# Antibody design against methylated-DNA--[protein]-cysteine S-methyltransferase

Target, from Acidobacteriota: MAQIPWNQRVWRLVNRIPEGRVASYGQIARLLGEPRKARHVGYALAATPPGLIIPWQRVVNGQGRISFPEHSEKYRRQRGKLEDEGVEFSESGRINLRLFGWQPEG

Starting antibody Fv, each chain numbered sequentially: VH: QVQLLESGAELARPGASVKLSCKASGYFFQAQPIQWVRQRPGQGLEWIGAILPLRGFKRYSQKFKGKATLTADTSSSTASMQLSSLASEDSAVYYCARIMGTDDYWGQGTSVTVSS VL: DIQMTQSPSSLSASLGGKVTITCKANQDIYGELAWYQHKPGKGPRLLIYYASYLASGISSRFSGSGSGRDYSFSISNLEPEDAATYYCLQYDRSPFTFGGGTKLEIK

In silico complex, binder last:
Amino acid sequence: MAQIPWNQRVWRLVNRIPEGRVASYGQIARLLGEPRKARHVGYALAATPPGLIIPWQRVVNGQGRISFPEHSEKYRRQRGKLEDEGVEFSESGRINLRLFGWQPEG
Amino acid sequence: QVQLLESGAELARPGASVKLSCKASGYFFQAQPIQWVRQRPGQGLEWIGAILPLRGFKRYSQKFKGKATLTADTSSSTASMQLSSLASEDSAVYYCARIMGTDDYWGQGTSVTVSS
Amino acid sequence: DIQMTQSPSSLSASLGGKVTITCKANQDIYGELAWYQHKPGKGPRLLIYYASYLASGISSRFSGSGSGRDYSFSISNLEPEDAATYYCLQYDRSPFTFGGGTKLEIK
Repeated sequence: MAQIPWNQRVWRLVNRIPEGRVASYGQIARLLGEPRKARHVGYALAATPPGLIIPWQRVVNGQGRISFPEHSEKYRRQRGKLEDEGVEFSESGRINLRLFGWQPEG
Repeated sequence: QVQLLESGAELARPGASVKLSCKASGYFFQAQPIQWVRQRPGQGLEWIGAILPLRGFKRYSQKFKGKATLTADTSSSTASMQLSSLASEDSAVYYCARIMGTDDYWGQGTSVTVSS
Repeated sequence: DIQMTQSPSSLSASLGGKVTITCKANQDIYGELAWYQHKPGKGPRLLIYYASYLASGISSRFSGSGSGRDYSFSISNLEPEDAATYYCLQYDRSPFTFGGGTKLEIK
């Protein structure tokens, strides 16, 4: 039986994150049964094909921070998209994961 | 299959308020925004605003702040838009929609007519 | 807010011909642009998403291209059913914004 490749499993799971919620790379890895592959979640997101539209903006690091450099275009775009979804950032650029973290069971 | 069913046509007097509804089915209502769009006779489409039912988070076009109020009831999977202080220029067809970039679902449109 | 400038506002064209409509944003929208067909008495119909991808069930006579701020939409082999008003929509950032529309008449 064919096994679903890692990248496709990441993309499918990320697509389940609701608007207005975020998940960490580590959280995604744990939900896929590979708690030590947080780095590989990031690689999978970077490898998303051009025609596959997923909510990549909803994945942040375990500190509740966007992983791109704070003055980069990628940072500003991800932050803007999350703010458009109602996600709030502290003055230091941190998202409160207790309030905005994705809880797949409720 | 995804469906958005809008409430029926409205006839109102100037100064009144109306509430339009949009009942969703076929998907997890809480997790997807509902968008509202209107078209006045002889004019183009205008995006009014959106609501994310999960947190009640709302966004409005500047033109419609103070005119439109968006709500959602997750128990009935229904999004609503109240239009206040109606004037003749509010006469239009109003759509609810789920605009996702790759797949769209639109209600059938609700006609609102404001006449003195 | 992102402003979308759509040109032209109206077109008249012959059966079998080709038309091109443009939308220009006042800032980069990263290809997050859709094209819609709207006919009286019906809801808008998605034709093109993410600047250049055909929506499900849409004829390849419709096409889109562009990047950054500048986007184009074309209809080839015009048919009578193509008489409609066409709109671009940016969905990169809230508020979402439509172009002003292009009314296409078929002679």

None of these antibodies has been made or assayed, so every structure and binding effect is a prediction.

## The CDR3 loops and the target helices

The first mutant changes T to I at heavy-chain position 102 and D to W at light-chain position 92. Its predicted interface is far worse than that of the incumbent, here the starting design. Heavy-chain T102 rests against target I53, while light-chain D92 forms salt bridges with target R77 and K81. The mutant has no reliable pose. Replacing an acid with a bulky ring beside two positive charges is a plausible cause, though either change could contribute.

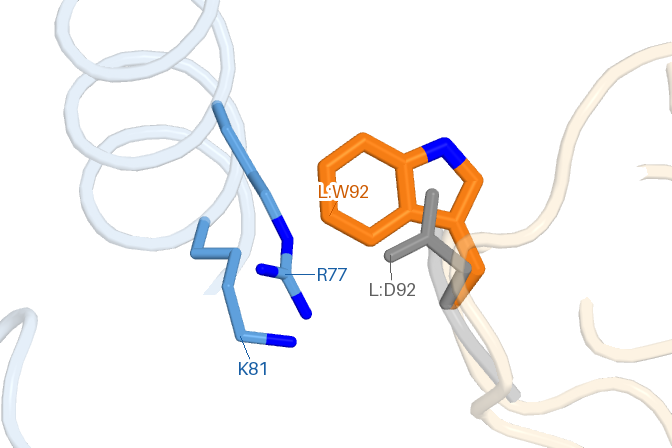
D to W at light-chain position 92 near target R77 and K81, with the old side chain gray, the new one orange and target residues blue. Only one of the repeated predictions is pictured each time, with dashes for its possible hydrogen bonds; a bond that most other predictions lack is treated as absent in the text.

With P to R at heavy-chain position 33, D to E at light-chain position 92 and S to L at light-chain position 94, predicted binding is higher. All three changes carry forward into a new incumbent. Where proline only lay against target E19, heavy-chain R33 adds a salt bridge to it and a hydrogen bond to the target D84 backbone. Light-chain E92 keeps both salt bridges and now leans on target R77, and light-chain L94 preserves the serine's contacts with target D84.

Nearby, heavy-chain L54 settles against target R21, and heavy-chain R55 loses its bond to the target G86 backbone. Heavy-chain R59 gives up target E19 and the D84 backbone, pairing with the D84 side chain instead. The arginine at position 33 appears to take over these contacts, but its share of the gain is unknown.

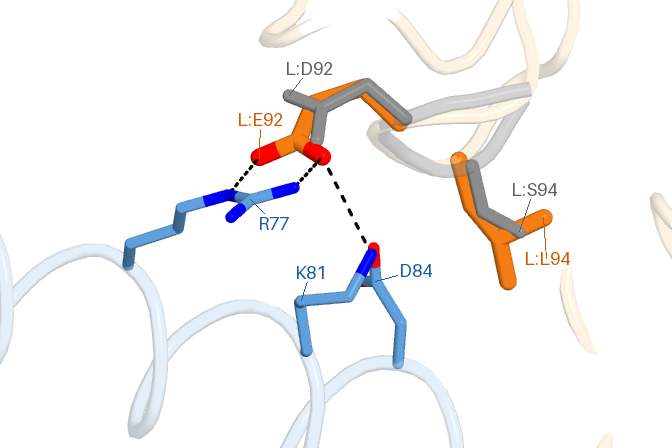
D to E at light-chain position 92 and S to L at 94, with target R77, K81 and D84.

## CDR-H2 and the target loops

Incorporating R to D at heavy-chain position 55, F to L at heavy-chain position 57 and Y to P at light-chain position 53 is expected to reduce affinity sharply. The incumbent's heavy-chain R55 touches target F100 and sits near the like charge of target R21. Heavy-chain F57 covers target D84, E85 and G86, and light-chain Y53 hydrogen-bonds to the target G51 backbone. No dependable pose emerges to show which loss matters.

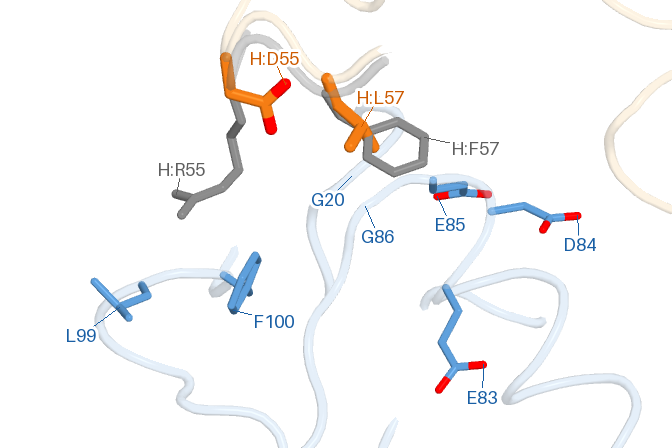
R to D at heavy-chain position 55 and F to L at 57, with target D84, E85, G86 and F100.

For L to Y at heavy-chain position 52 with Y to Q at light-chain position 30, the modelled interface is much poorer than the incumbent's. Heavy-chain Y52 keeps the leucine's contact with target E19 and reaches target E85 and the D84 backbone, but heavy-chain R33 loses its own bond to that backbone. Light-chain Q30 still touches target R77 but drops the tyrosine's hydrogen bond and packing with target E73. Light-chain E92 also loses its salt bridge to target K81. The new contacts seem a poor trade for the old.

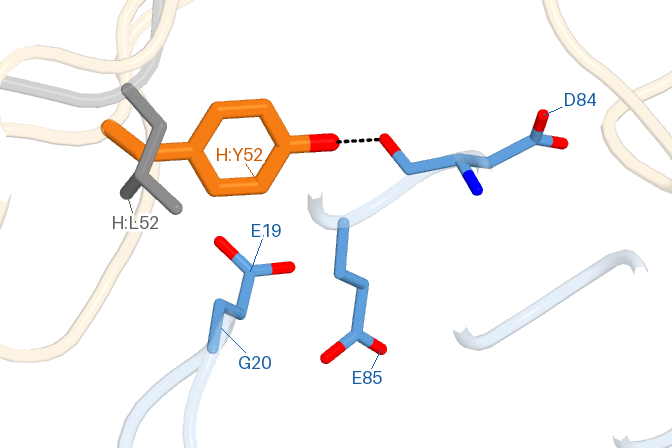
L to Y at heavy-chain position 52, with target E19, D84 and E85.

With L to R at heavy-chain position 54 and R to N at heavy-chain position 55, computed binding holds steady, and the incumbent stays. Heavy-chain N55 removes a positive charge near target R21, gives up target F100 and only grazes target E85 and G86. Heavy-chain R54 adds contact with target P18 but puts a positive charge back beside target R21, so the effects may cancel.

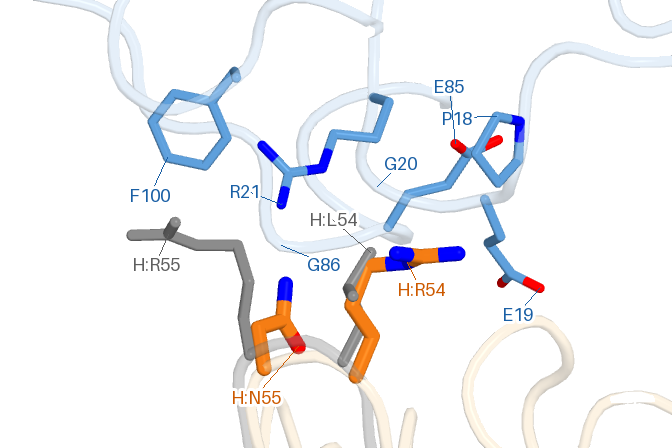
L to R at heavy-chain position 54 and R to N at 55, with target P18, R21, E85 and G86.

## Around target E19, G51 and D84

Introducing A to S at heavy-chain position 31, R to Y at heavy-chain position 33 and Y to I at light-chain position 49 is predicted to weaken binding greatly. Heavy-chain S31 sits closer against target P18, while light-chain I49, in the framework, loses a faint contact with target I53. Heavy-chain Y33 still reaches target E19 and the D84 backbone but cannot form a salt bridge. That missing charge is a likely factor, although heavy-chain L54 and T102 also lose their packing.

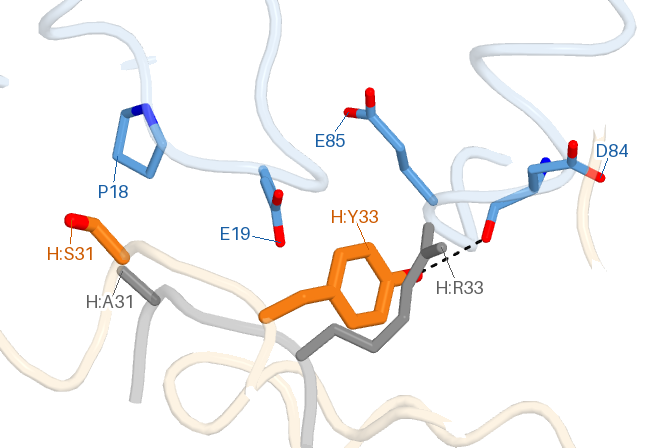
A to S at heavy-chain position 31 and R to Y at 33, with target P18, E19 and D84.

A mutant with L to M at heavy-chain position 54, R to H at heavy-chain position 59 and Y to F at light-chain position 53 has a predicted interface about equal to the incumbent's, and is not kept. Heavy-chain M54 lets go of target R21, and heavy-chain H59 loses the salt bridge to target D84. Without the hydroxyl, light-chain F53 makes no bond to target G51 but lies against it and target P50. The lost contacts appear dispensable in this combination.

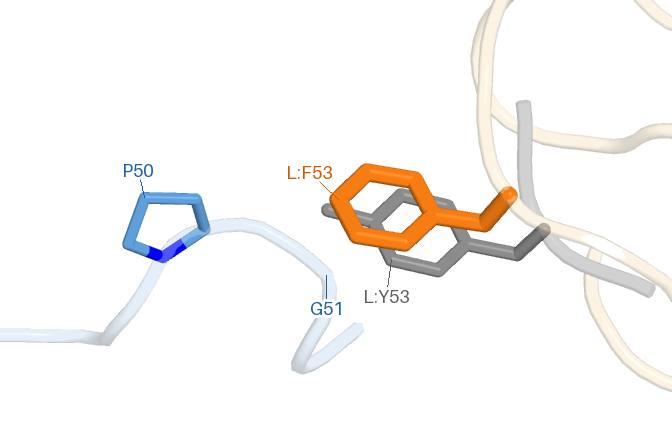
Y to F at light-chain position 53, with target P50 and G51.

For R to Y at heavy-chain position 33, E to W at light-chain position 32 and R to Y at light-chain position 93, predicted binding is far lower. Aromatic rings replace three salt-bridging residues: heavy-chain R33 pairs with target E19, light-chain E32 with target R77 and K81, and light-chain R93 with target D84. The mutant cannot be placed with confidence, perhaps because so much charge pairing disappears at once.

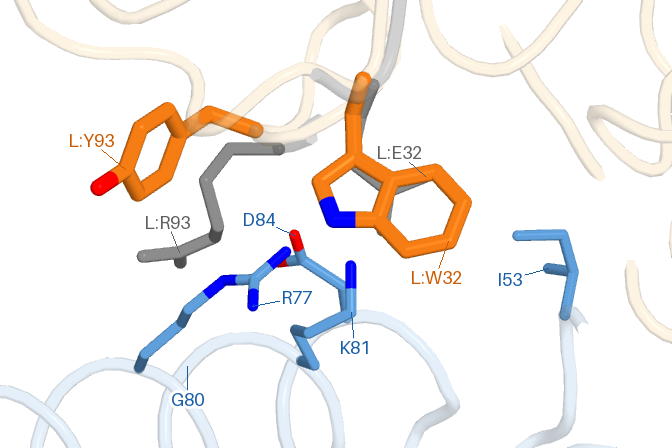
E to W at light-chain position 32 and R to Y at 93, laid onto the incumbent's pose with target R77, K81 and D84.

Combining R to Y at heavy-chain position 55, F to Y at heavy-chain position 57 and R to H at light-chain position 93 is expected to cut affinity substantially. Heavy-chain Y55 gains hydrogen bonds to target G20 and R21. Heavy-chain Y57 keeps the ring's packing and adds a bond to the target E83 backbone. Light-chain H93, however, makes only a hydrogen bond to target D84, losing the arginine's salt bridge and its packing on target G80 and D84. That loss may outweigh the added bonds.

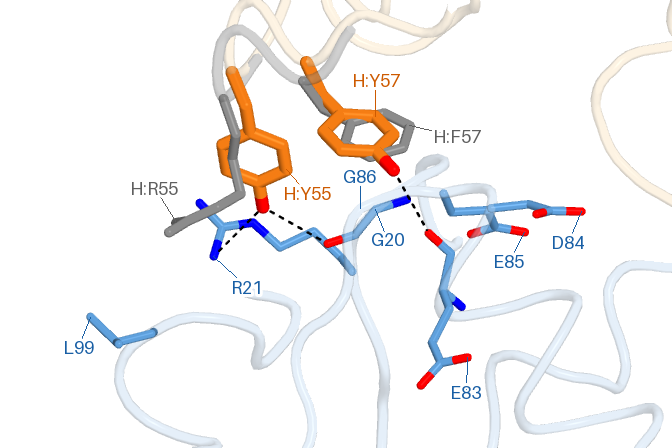
R to Y at heavy-chain position 55 and F to Y at 57, with target G20, R21 and E83 to G86.

The modelled interface for F to L at heavy-chain position 57, R to V at heavy-chain position 59 and E to Q at light-chain position 32 falls far below the incumbent's. The smaller heavy-chain L57 keeps target E85 and G86 but misses D84. Heavy-chain V59 and R33 lose their links to target D84 too, and neutral light-chain Q32 forfeits both salt bridges. Since an earlier mutant tolerates losing heavy-chain R59, the combined retreat from target D84 is a more plausible explanation than that change alone.

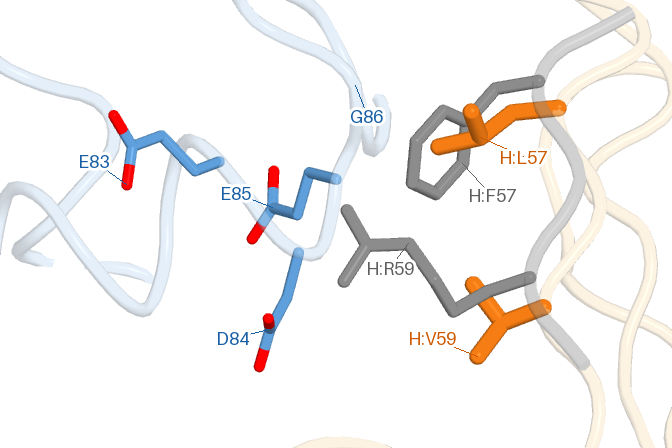
F to L at heavy-chain position 57 and R to V at 59, with target D84, E85 and G86.

## The heavy-chain loop tips and light-chain CDR1

With L to R at heavy-chain position 54, R to N at heavy-chain position 55 and Y to N at light-chain position 53, predicted binding is essentially unchanged, so the incumbent remains. The heavy-chain pair behaves as before, with its arginine beside target R21. Light-chain N53 merely brushes target G51 and I53. Because the pair is also neutral without it, the tyrosine's ring and hydrogen bond seem to contribute little here.

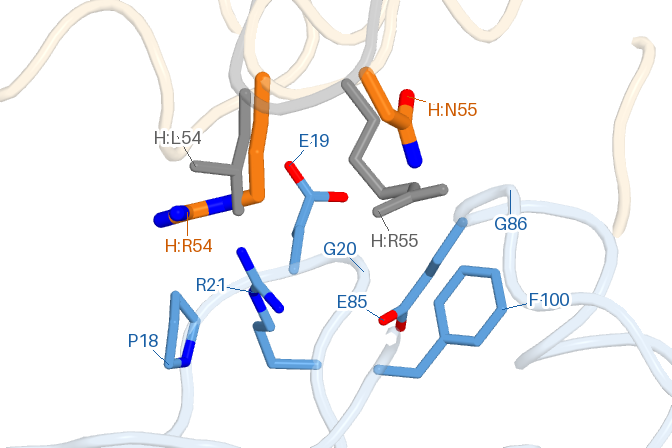
L to R at heavy-chain position 54 and R to N at 55, with target P18, R21, E85 and G86.

Incorporating Q to H at heavy-chain position 32 and R to N at heavy-chain position 55 is predicted to boost affinity, and this mutant becomes the incumbent. Heavy-chain H32 lightly touches target E19, where glutamine had no lasting contact, and heavy-chain A31 now rests on target P18. Heavy-chain N55 trades contact with target F100 for a hydrogen bond to the target E85 backbone. With leucine still at heavy-chain position 54, neither residue presents a positive charge to target R21. This may explain the contrast with the earlier asparagine mutants, but the histidine could also be responsible.

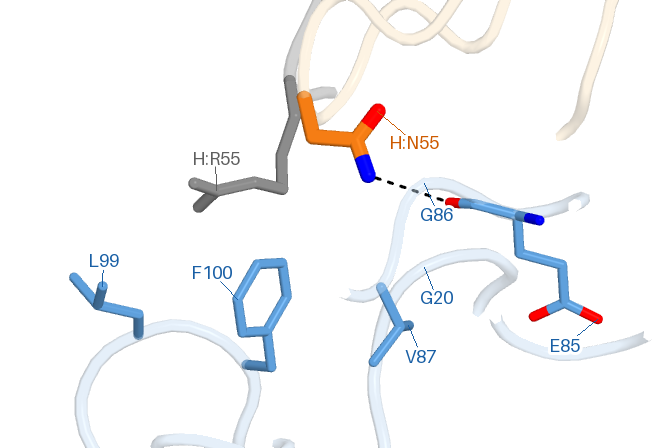
R to N at heavy-chain position 55, with target E85, G86 and F100.

For L to G at heavy-chain position 54 and T to E at heavy-chain position 102, the computed interface roughly matches the incumbent's, and neither change is kept. Glycine gives up the contact with target R21, while glutamate lies against target I53 as threonine did. Heavy-chain H32 gains a hydrogen bond to target E19 as light-chain Y53 loses its bond to target G51. Position 54 again appears forgiving.

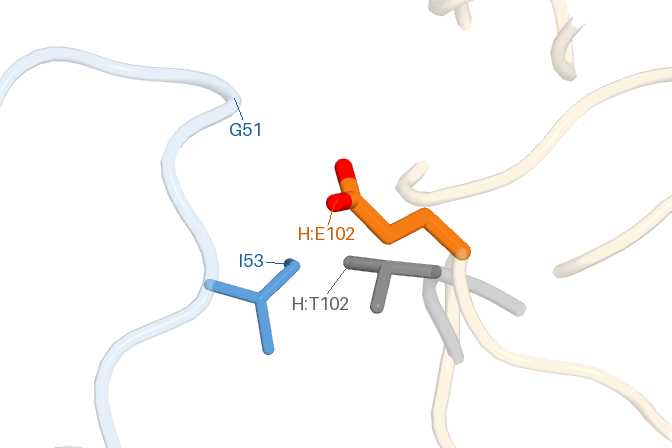
T to E at heavy-chain position 102, with target G51 and I53.

With A to D at heavy-chain position 31 and T to E at heavy-chain position 102, expected binding stays level, leaving the incumbent in place. Like alanine, heavy-chain D31 touches target P18 and forms a backbone-to-backbone hydrogen bond with target E19, which needs no particular side chain. Heavy-chain E102 only skims target G51 and I53, suggesting that close packing there is optional.

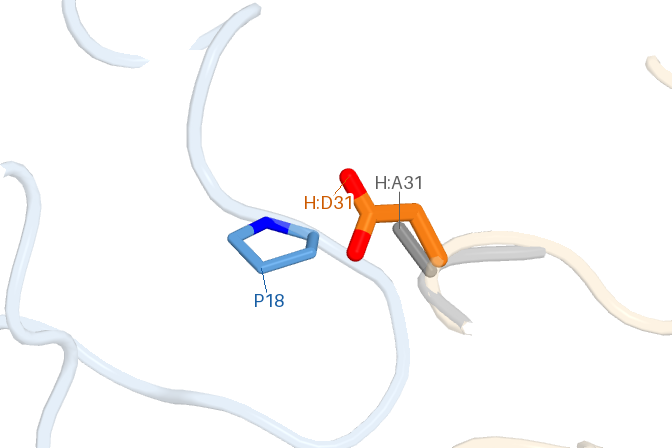
A to D at heavy-chain position 31, with target P18.

Introducing N to D at heavy-chain position 55, F to V at heavy-chain position 57 and E to D at light-chain position 32 is predicted to lower affinity markedly. Heavy-chain D55 swaps its bond to the target E85 backbone for a salt bridge with target R21, and light-chain D32 keeps both of its salt bridges. The small heavy-chain V57, though, hardly reaches target E85 and G86 and leaves D84. Heavy-chain R33 and R59 lose target D84 as well, so favorable charges elsewhere apparently cannot make up for loosening this patch.

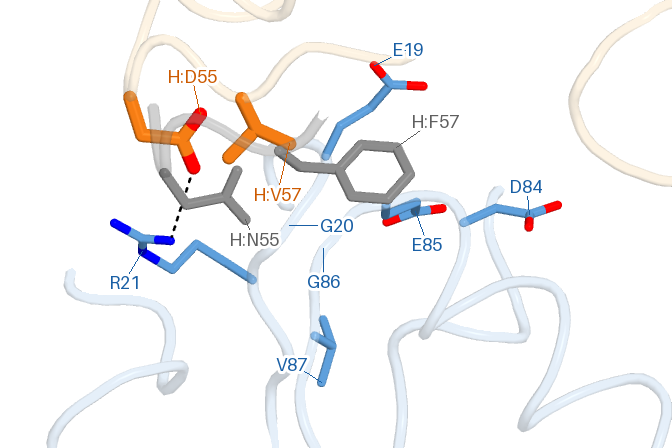
N to D at heavy-chain position 55 and F to V at 57, with target R21, D84, E85 and G86.

The predicted interface for A to D at heavy-chain position 31, P to A at heavy-chain position 53 and E to Y at light-chain position 32 is on a par with the incumbent's, which stays. Heavy-chain D31 preserves the alanine's contacts, and neither residue at heavy-chain position 53 engages the target. Light-chain Y32 exchanges its salt bridges to target R77 and K81 for a hydrogen bond to target W56, while light-chain E92 gains a backbone bond to target K81. An acid at light-chain position 32 therefore seems replaceable, so its loss alone is unlikely to explain the earlier drops.

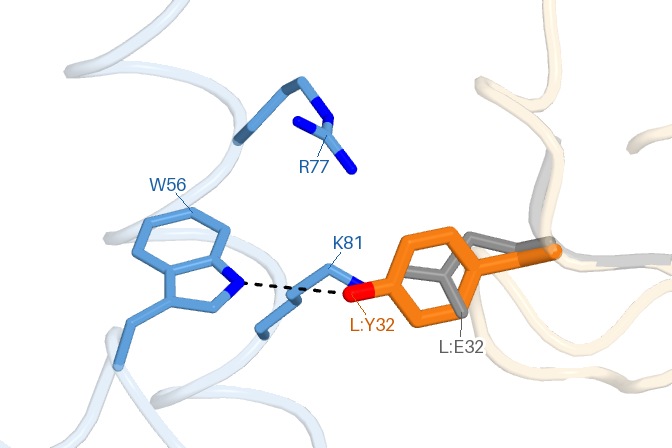
E to Y at light-chain position 32, with target W56, R77 and K81.

For R to F at heavy-chain position 33, F to L at heavy-chain position 57 and Y to R at light-chain position 30, modelled binding is much lower. Phenylalanine cannot supply the arginine's salt bridge to target E19 or its bond to the target D84 backbone, and leucine offers target D84 to G86 less surface. Light-chain R30 puts a positive charge where tyrosine lay against target E73 and R77. With no trustworthy pose, these remain chemical inferences.

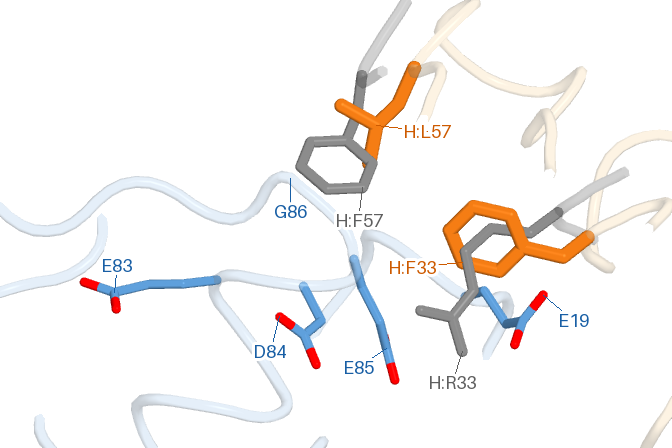
R to F at heavy-chain position 33 and F to L at 57, with target E19, D84, E85 and G86.

## The whole interface

The best design carries heavy-chain H32, R33 and N55 with light-chain E92 and L94. It is predicted to bind far better than the start, with a confidently modelled interface.

Final sequence: VH: QVQLLESGAELARPGASVKLSCKASGYFFQAHRIQWVRQRPGQGLEWIGAILPLNGFKRYSQKFKGKATLTADTSSSTASMQLSSLASEDSAVYYCARIMGTDDYWGQGTSVTVSS VL: DIQMTQSPSSLSASLGGKVTITCKANQDIYGELAWYQHKPGKGPRLLIYYASYLASGISSRFSGSGSGRDYSFSISNLEPEDAATYYCLQYERLPFTFGGGTKLEIK

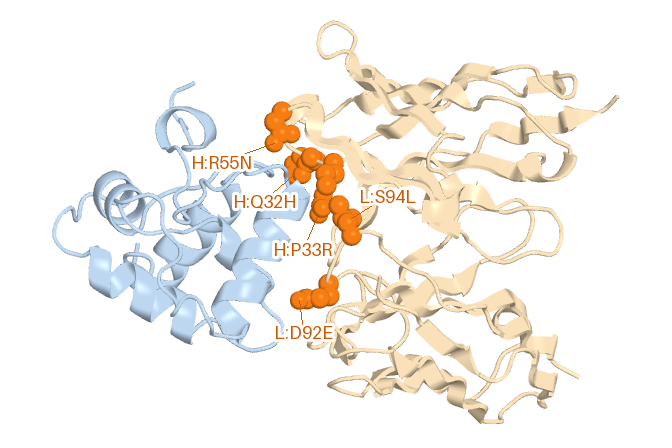
The whole final complex, with the target pale blue, the antibody pale orange and side chains that differ from the start as orange spheres.

The predictions favor a binder that holds target E19 and the D84 to G86 stretch together. That means arginine at heavy-chain position 33 to span target E19 and D84, phenylalanine at heavy-chain position 57 to cover the stretch, and arginine at light-chain position 93 to pair with target D84. Along the target helices, they favor glutamate at light-chain position 92 for R77 and K81, and tyrosine at light-chain position 30 for E73 and R77. Near target R21, the preferred combination has a neutral asparagine at heavy-chain position 55, with histidine at heavy-chain position 32 beside target E19.

Heavy-chain positions 31, 54, 59 and 102 and light-chain positions 32 and 53 each accept at least one alternative. The predictions argue against aromatics at heavy-chain position 33, smaller side chains at heavy-chain position 57, and loss of charge at light-chain positions 92 and 93. Every mutant combines several changes, so these preferences rest on patterns across mutants, and none is established for a single position alone.